Q: A phenylalanine on a loop between a helix and a strand marks this site on the target, a VRR-NUC domain-containing protein from Spirochaetia. The binder is a nanobody, numbered sequentially rather than by an antibody scheme.

Target: MEASFEGFTEEQKEEYKRCARLVHQAFLRAEPISGGFRLYLNAGRPSTDAPVSQVDGRTDFLLTKQDLQSFARLEMKACPFLTLTPAEKQETLILDMVESPEAQGFLQSHLKSYGYL

Starting nanobody: EVQLVESGGGLVQAGGSLRLFCAASGFTFSTHTDAWLRQAPGKRREWVADIVSERLYFYADSVKDRFTISRDNAKNTVSLQMNSLKPEDTAIYFCARRPFYRDSSGRSRAASNYYWGQGTQVTVSS

The predicted pose of the binder on its target:
């Protein structure tokens, strides 16, 4: 099981890359859930020490719920064996990632390579 | 005592190259994200590049194809190779590190704060 970017427009590749970085920057922790993992993500509020929280007064480098939804949609397009469900609870964004039985082990390996596990 | 110390800054002509180094010490965990940022006079600090692993790294659009971030975990150093420098690259360059910790249940958790170096000046003359 591998990600496939065949069929992505250049605009979709750029949007995916932008969103993927924001998700990584927002990462706080992960915990197991049935069939996958739940990521806890910092919701749109940069740490005062965050290296990328502000550029020229713009906030497009902060993770929003819209960014997370865009990421989930594009990630599922690249990885149709995953189900990604974004949610917001108070001041934290959550991403539930569940893999199909045929892809068992993909998420553990992938998230481990990012240091999330 | 956690420390990050940048070096390699200086004055260079437009079109030239510089290589910045960041020496890290005092970190006890092996997993971390490292970044380079810069702050030009009168501007807010902006992100330049991140490195998570040898296979996962990102660049700001303004430096893509000109700058290369790299990391040597054995020497605990992060580098930024800067080619085809332009006057608009003039800034103080900072390295930053966000380590990942194991919590009491053994799960990975990202640090809530980044650690910062003091910065190194890069000046690109036209």

How should I read the comparisons?

A: Every structure and outcome here is computed, and none is confirmed by experiment. Each variant is made from, and compared with, the best one so far, called the working design.

Q: What do R98L and F100I do in CDR3?

A: Binder Arg98 hydrogen-bonds to the backbone of target Phe27, and binder Phe100 rests against target Phe27, Gly115 and Tyr116. Replacing both is predicted to be severely damaging. No reliable complex emerges, probably because a hydrogen-bond donor and an aromatic ring disappear together.

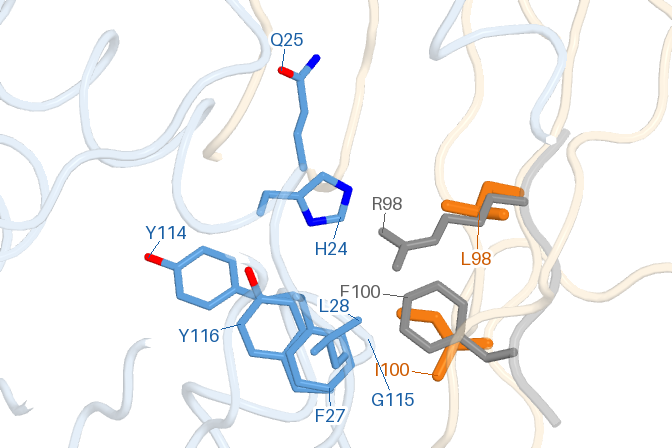
R98L and F100I near target Phe27, Gly115 and Tyr116, with old side chains gray, new ones orange and target residues blue. These views use one predicted model apiece and draw its polar contacts as dashes; only those that persist from model to model count as bonds in the text.

Q: What about A35F in CDR1 with D50K in CDR2?

A: Binder Ala35 has no steady contact, while Asp50 forms a salt bridge with target Arg21 and a hydrogen bond with target Gln25. Predicted affinity decreases sharply, and the binder's placement becomes uncertain. Lysine likely repels the arginine, though the bulky phenylalanine may contribute.

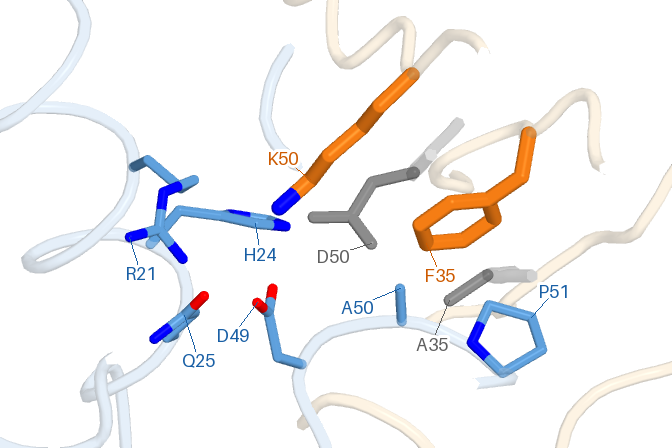
A35F and D50K with target Arg21, Gln25 and Pro51.

Q: And S108I alone, in CDR3?

A: The serine hydrogen-bonds to the backbone of target Gly115 and lies against target Tyr116 and Leu117. This mutation is predicted to be advantageous, and it enters the working design. The binder shifts, losing that bond and one from its Arg102 to target Leu117. Isoleucine still meets target Tyr116 and Leu117, suggesting that nonpolar contact outweighs those bonds.

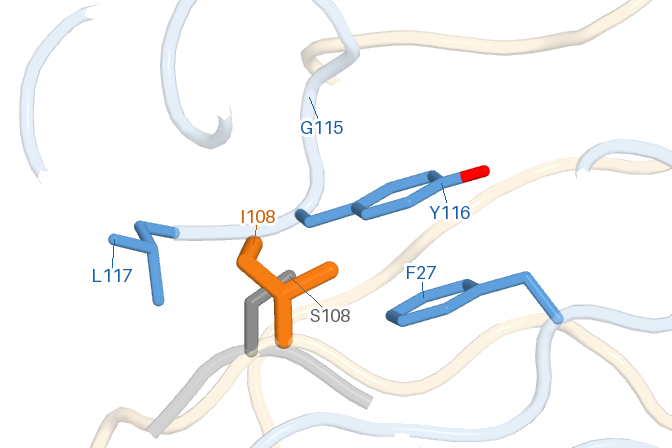
S108I beside target Gly115, Tyr116 and Leu117.

Q: How does A110R fare in the same loop?

A: The alanine nestles against target Phe27 and Leu28, with a backbone-to-backbone hydrogen bond to the latter. Arginine is predicted to diminish binding greatly. No dependable arrangement remains; a long, charged side chain probably cannot fit where the backbones approach so closely.

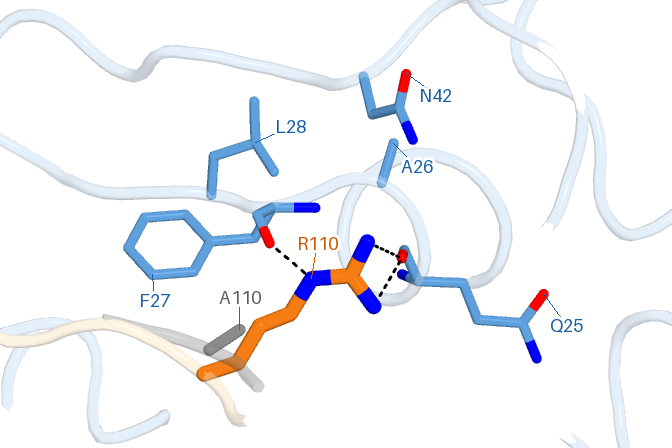
A110R near target Phe27 and Leu28.

Q: What happens with I108Q?

A: The isoleucine covers target Tyr116 and Leu117. With glutamine, predicted affinity decreases, so isoleucine stays. Glutamine reaches the same residues, but the binder shifts, gaining contact around target Pro51 while its Ala110 loses packing against target Leu28. A polar amide seems less suited to this hydrophobic patch.

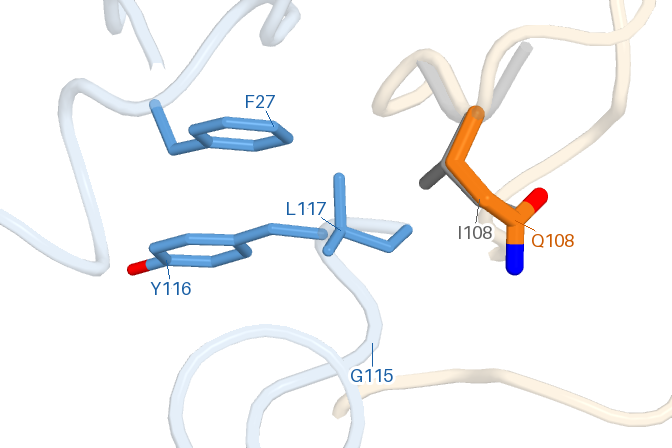
I108Q beside target Tyr116 and Leu117.

Q: Suppose F58E in CDR2 comes with N113Y in CDR3?

A: Binder Phe58 leans on target Arg21, and binder Asn113 hydrogen-bonds to target Ser47 and Asp49. The pair is predicted to be damaging. In a shifted complex, glutamate still touches target Arg21 and tyrosine touches target Asp49, but without those hydrogen bonds. Losing either the bonds or the phenyl ring could be responsible.

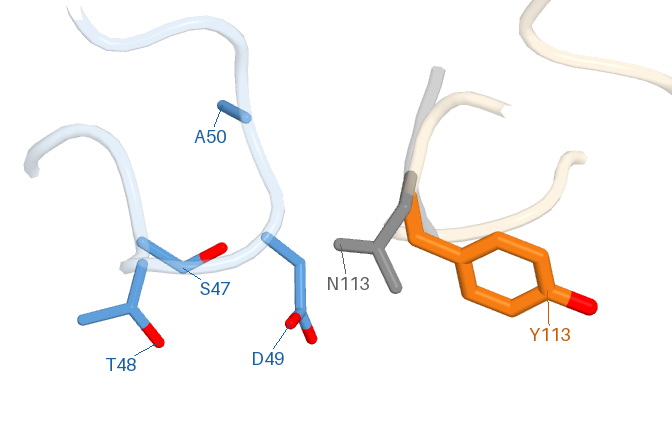
N113Y near target Ser47 and Asp49.

Q: What of T31V in CDR1 and Y57H in CDR2?

A: Binder Thr31 grazes target Gly115, and binder Tyr57 has no consistent partner. Together these mutations are predicted to diminish binding. Valine sits against the glycine and histidine finds no partner, so the contacts do not explain the decline.

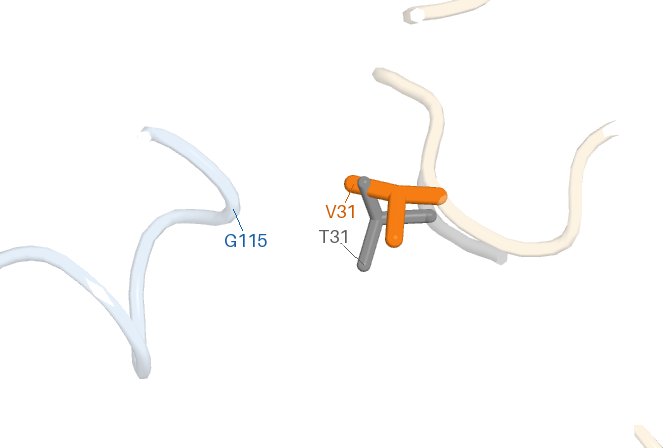
T31V beside target Gly115.

Q: How about R98K with N113F?

A: In the working design, Arg98 hydrogen-bonds to the backbones of target Gln25 and Phe27, while binder Asn113 bonds to target Ser47 and Asp49. Predicted affinity decreases. Lysine keeps only the bond to target Gln25, and phenylalanine lies against target Ala50. Arginine's branched tip may bridge backbone oxygens better than lysine's amine, but asparagine's lost bonds could also matter.

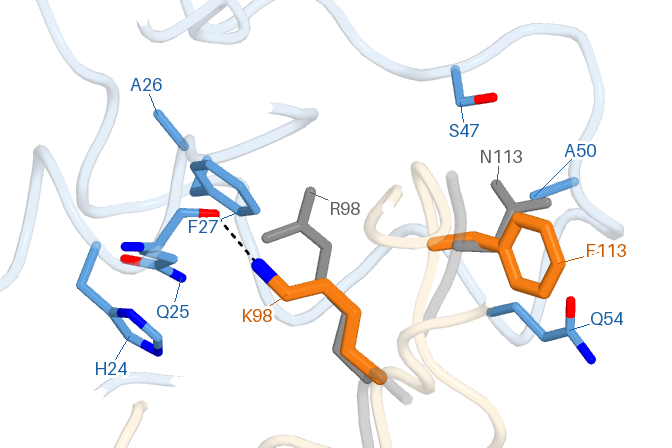
R98K and N113F with target Gln25, Phe27, Ser47 and Ala50.

Q: And F100S with Y114E, both in CDR3?

A: Binder Phe100 contacts target Phe27, Gly115 and Tyr116; the binder's Tyr114 hydrogen-bonds to target Gln25. This variant is predicted to be heavily damaging and has no trustworthy placement. Stripping the ring from between two target aromatics is a plausible cause, although the tyrosine's loss cannot be separated from it.

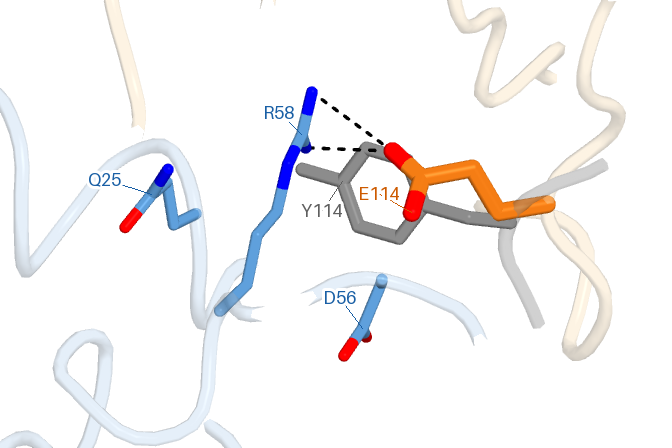
Y114E near target Gln25, Asp56 and Arg58.

Q: What follows from V52H in CDR2 and R107L in CDR3?

A: Binder Val52 touches target His24, and binder Arg107 brushes target Ala30 and Pro32. The pair is predicted to be tolerated, with essentially no change, and the working design stays. Histidine keeps the contact with target His24, while leucine meets target Glu31. Both positions appear to allow some variety.

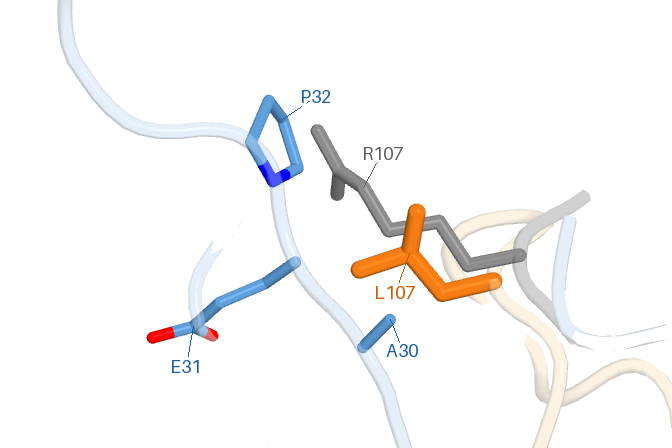
R107L beside target Ala30, Glu31 and Pro32.

Q: What if L56F in CDR2 accompanies N113D?

A: Binder Leu56 rests on target Tyr114, and binder Asn113 bonds to target Ser47 and Asp49. Predicted affinity is about level, so neither mutation is kept. The binder shifts: phenylalanine meets target Tyr16 and Ala20, and aspartate retains the bond to target Ser47. Added framework contacts with target Pro51 and Val55 may offset the lost hydrogen bonds.

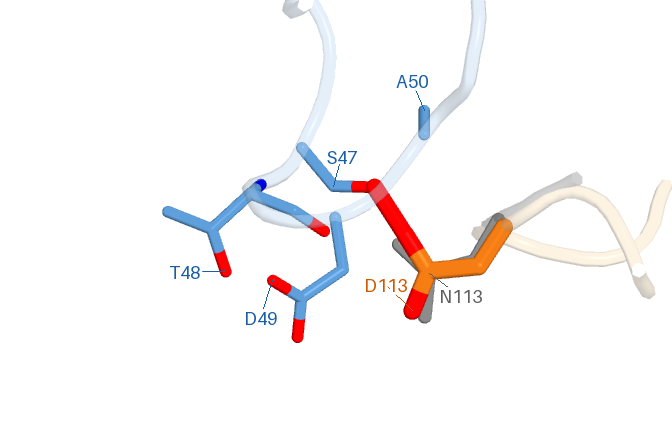
N113D near target Ser47 and Asp49.

Q: Where do Y57Q and R98T lead?

A: Binder Tyr57 lacks a steady contact, whereas Arg98 holds the target backbone at Gln25 and Phe27. Predicted affinity decreases steeply, leaving no convincing complex. Threonine is probably too short to reach that backbone. This fits the declines with leucine and lysine, although each comes with a second mutation.

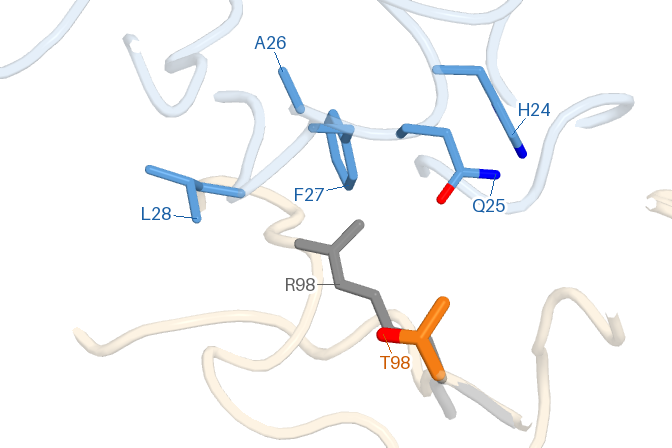
R98T, laid onto the earlier design's pose, near target Gln25 and Phe27.

Q: And Y57E together with A110I?

A: Binder Tyr57 again has no regular partner, and Ala110 sits against target Phe27 and Leu28. The combination is predicted to diminish binding drastically, and its contacts cannot be assigned reliably. As with arginine, crowding at binder position 110 is the likely problem, though the glutamate may share the blame.

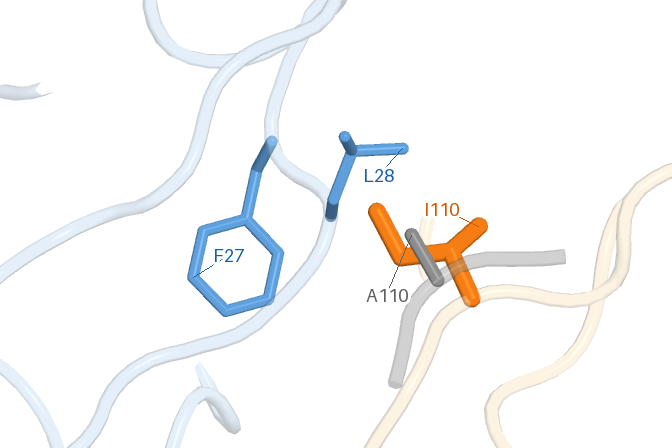
A110I beside target Phe27 and Leu28.

Q: What do P99E and N113R do in CDR3?

A: Binder Pro99 makes no lasting contact, and Asn113 hydrogen-bonds to target Ser47 and Asp49. This pair is predicted to boost binding, and both join the working design. Glutamate has no steady partner, and arginine only skims target Asp49. The binder shifts, bringing its Ala35 onto target Pro51 and its framework Leu37 onto target Pro51 and Val52, while its Asp50 loses the bond to target Gln25. The added nonpolar contact may explain the gain, but neither mutation can be credited alone.

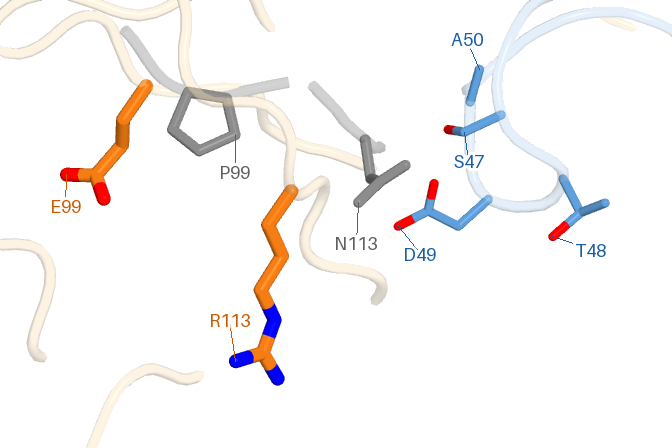
P99E and N113R with target Ser47, Asp49 and Ala50.

Q: How does D50S behave with R102T in CDR3?

A: Binder Asp50 still pairs with target Arg21, while binder Arg102 just reaches target Leu117. The variant is predicted to be strongly damaging, with no credible bound arrangement. Losing the salt bridge is the likelier cause, since neither serine nor the earlier lysine offers the arginine a negative charge.

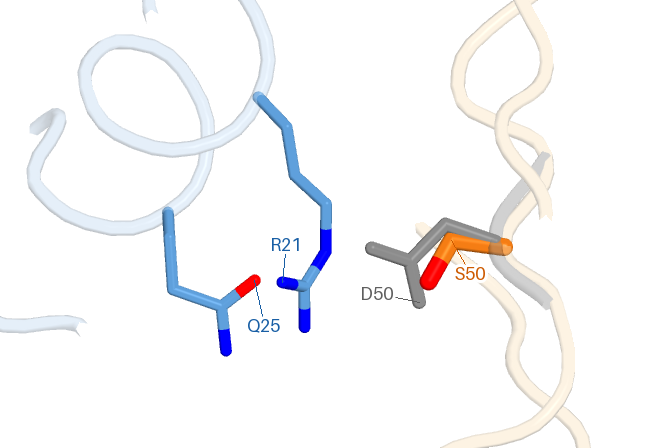
D50S, laid onto the earlier design's pose, near target Arg21 and Gln25.

Q: What about A35L with R102N?

A: Binder Ala35 now touches target Pro51, and binder Arg102 has its faint contact with target Leu117. Here predicted affinity decreases. Neither new residue holds a contact, and framework interactions with target Val52, Gln54 and Asp56 are lost. Leucine may be too large to let this target loop settle, though the asparagine's role is unresolved.

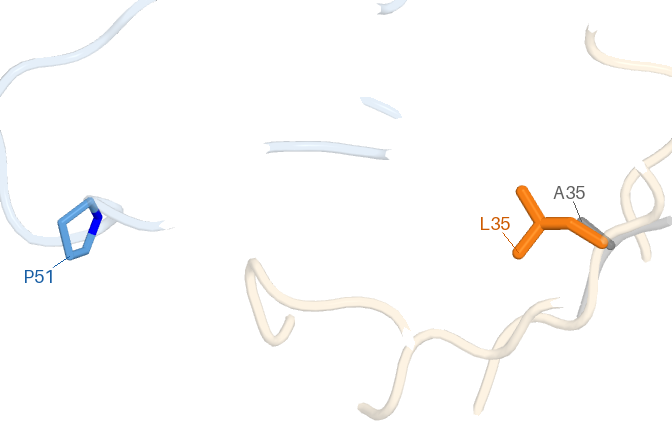
A35L beside target Pro51.

Q: And S53G with Y57T in CDR2?

A: Binder Ser53 lightly touches target Ser113, and binder Tyr57 has no stable contact. Predicted affinity increases, and the working design takes both. Glycine grazes target Ser113 and Tyr114, and the threonine's backbone hydrogen-bonds to target Lys17. Binder Glu54 gains a backbone bond with target Ser113, and binder Val52 reaches target Tyr116. Together the mutations may let CDR2 lie closer to the target.

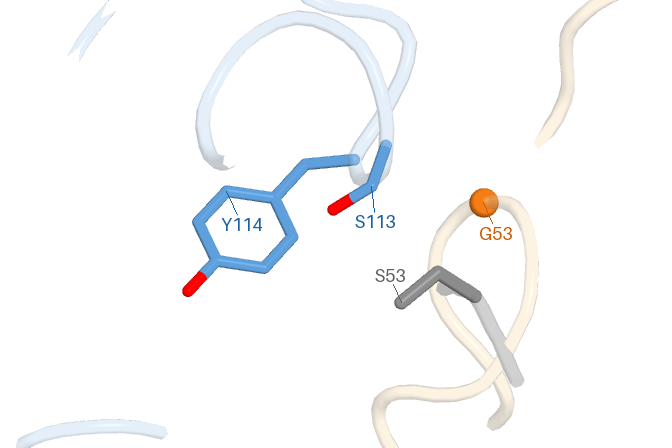
S53G, with the old binder laid onto the new pose, near target Ser113 and Tyr114.

Q: What comes of V52L in CDR2 with R109Y in CDR3?

A: Binder Val52 now lies against target Tyr114 and Tyr116, and binder Arg109 touches target Arg29 despite their like charges. The pair is predicted to be very damaging and gives no reliable structure. Leucine might crowd the tyrosines, but histidine is tolerated there in an earlier setting, so size alone is a doubtful explanation. The arginine may be more useful than its charge suggests.

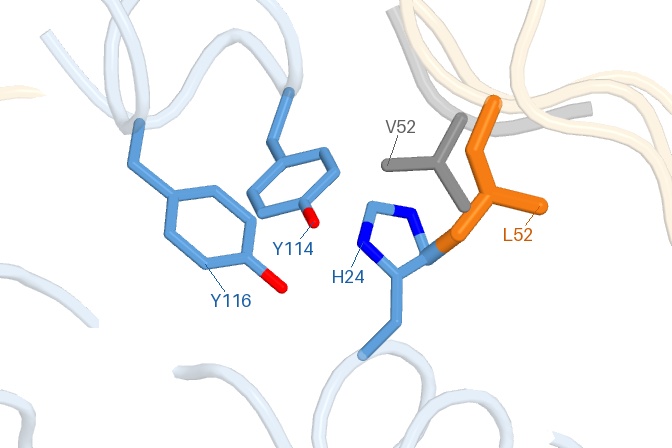
V52L near target His24, Tyr114 and Tyr116.

Q: Which design ranks best overall?

A: The one carrying S53G, Y57T, P99E, S108I and N113R. Its predicted affinity is far above the start's, and its interface is modelled with confidence.

Its sequence is: EVQLVESGGGLVQAGGSLRLFCAASGFTFSTHTDAWLRQAPGKRREWVADIVGERLTFYADSVKDRFTISRDNAKNTVSLQMNSLKPEDTAIYFCARREFYRDSSGRIRAASRYYWGQGTQVTVSS

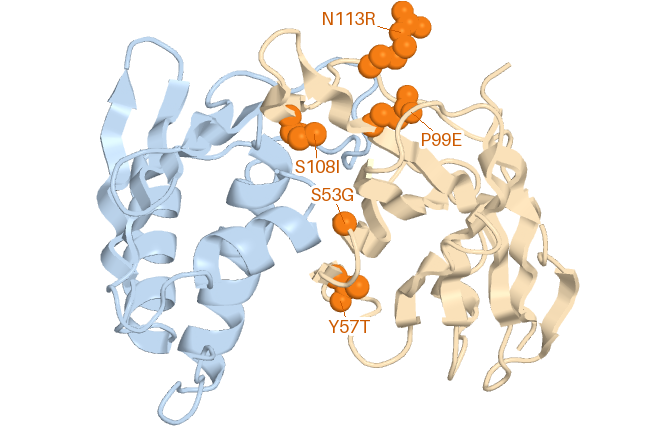
The whole final complex, with the target pale blue, the binder pale orange and side chains that differ from the start as orange spheres.

Q: So what does this target want from a binder?

A: Around target Phe27, Leu28, Tyr116 and Leu117, the predictions favor a nonpolar binder surface: aromatic Phe100, hydrophobic Ile108 and small Ala110, whose backbone pairs with the target's. They also favor acidic Asp50 on the binder opposite target Arg21. Binder Arg98 seems worth keeping, since every variant replacing it fares worse, although it is not among the final contacts.

On the flanks, they favor small Ala35 and hydrophobic Leu37 on the binder against the target's Pro51 loop, and a CDR2 whose backbone reaches target Lys17 and Ser113. Binder Gly53 with Thr57, and Glu99 with Arg113, are supported as pairs; only positions 108 and 110 are varied alone.

The predictions disfavor bulk at binder positions 35 and 110, a polar side chain at 108, and variants that remove the ring at 100 or the negative charge at 50.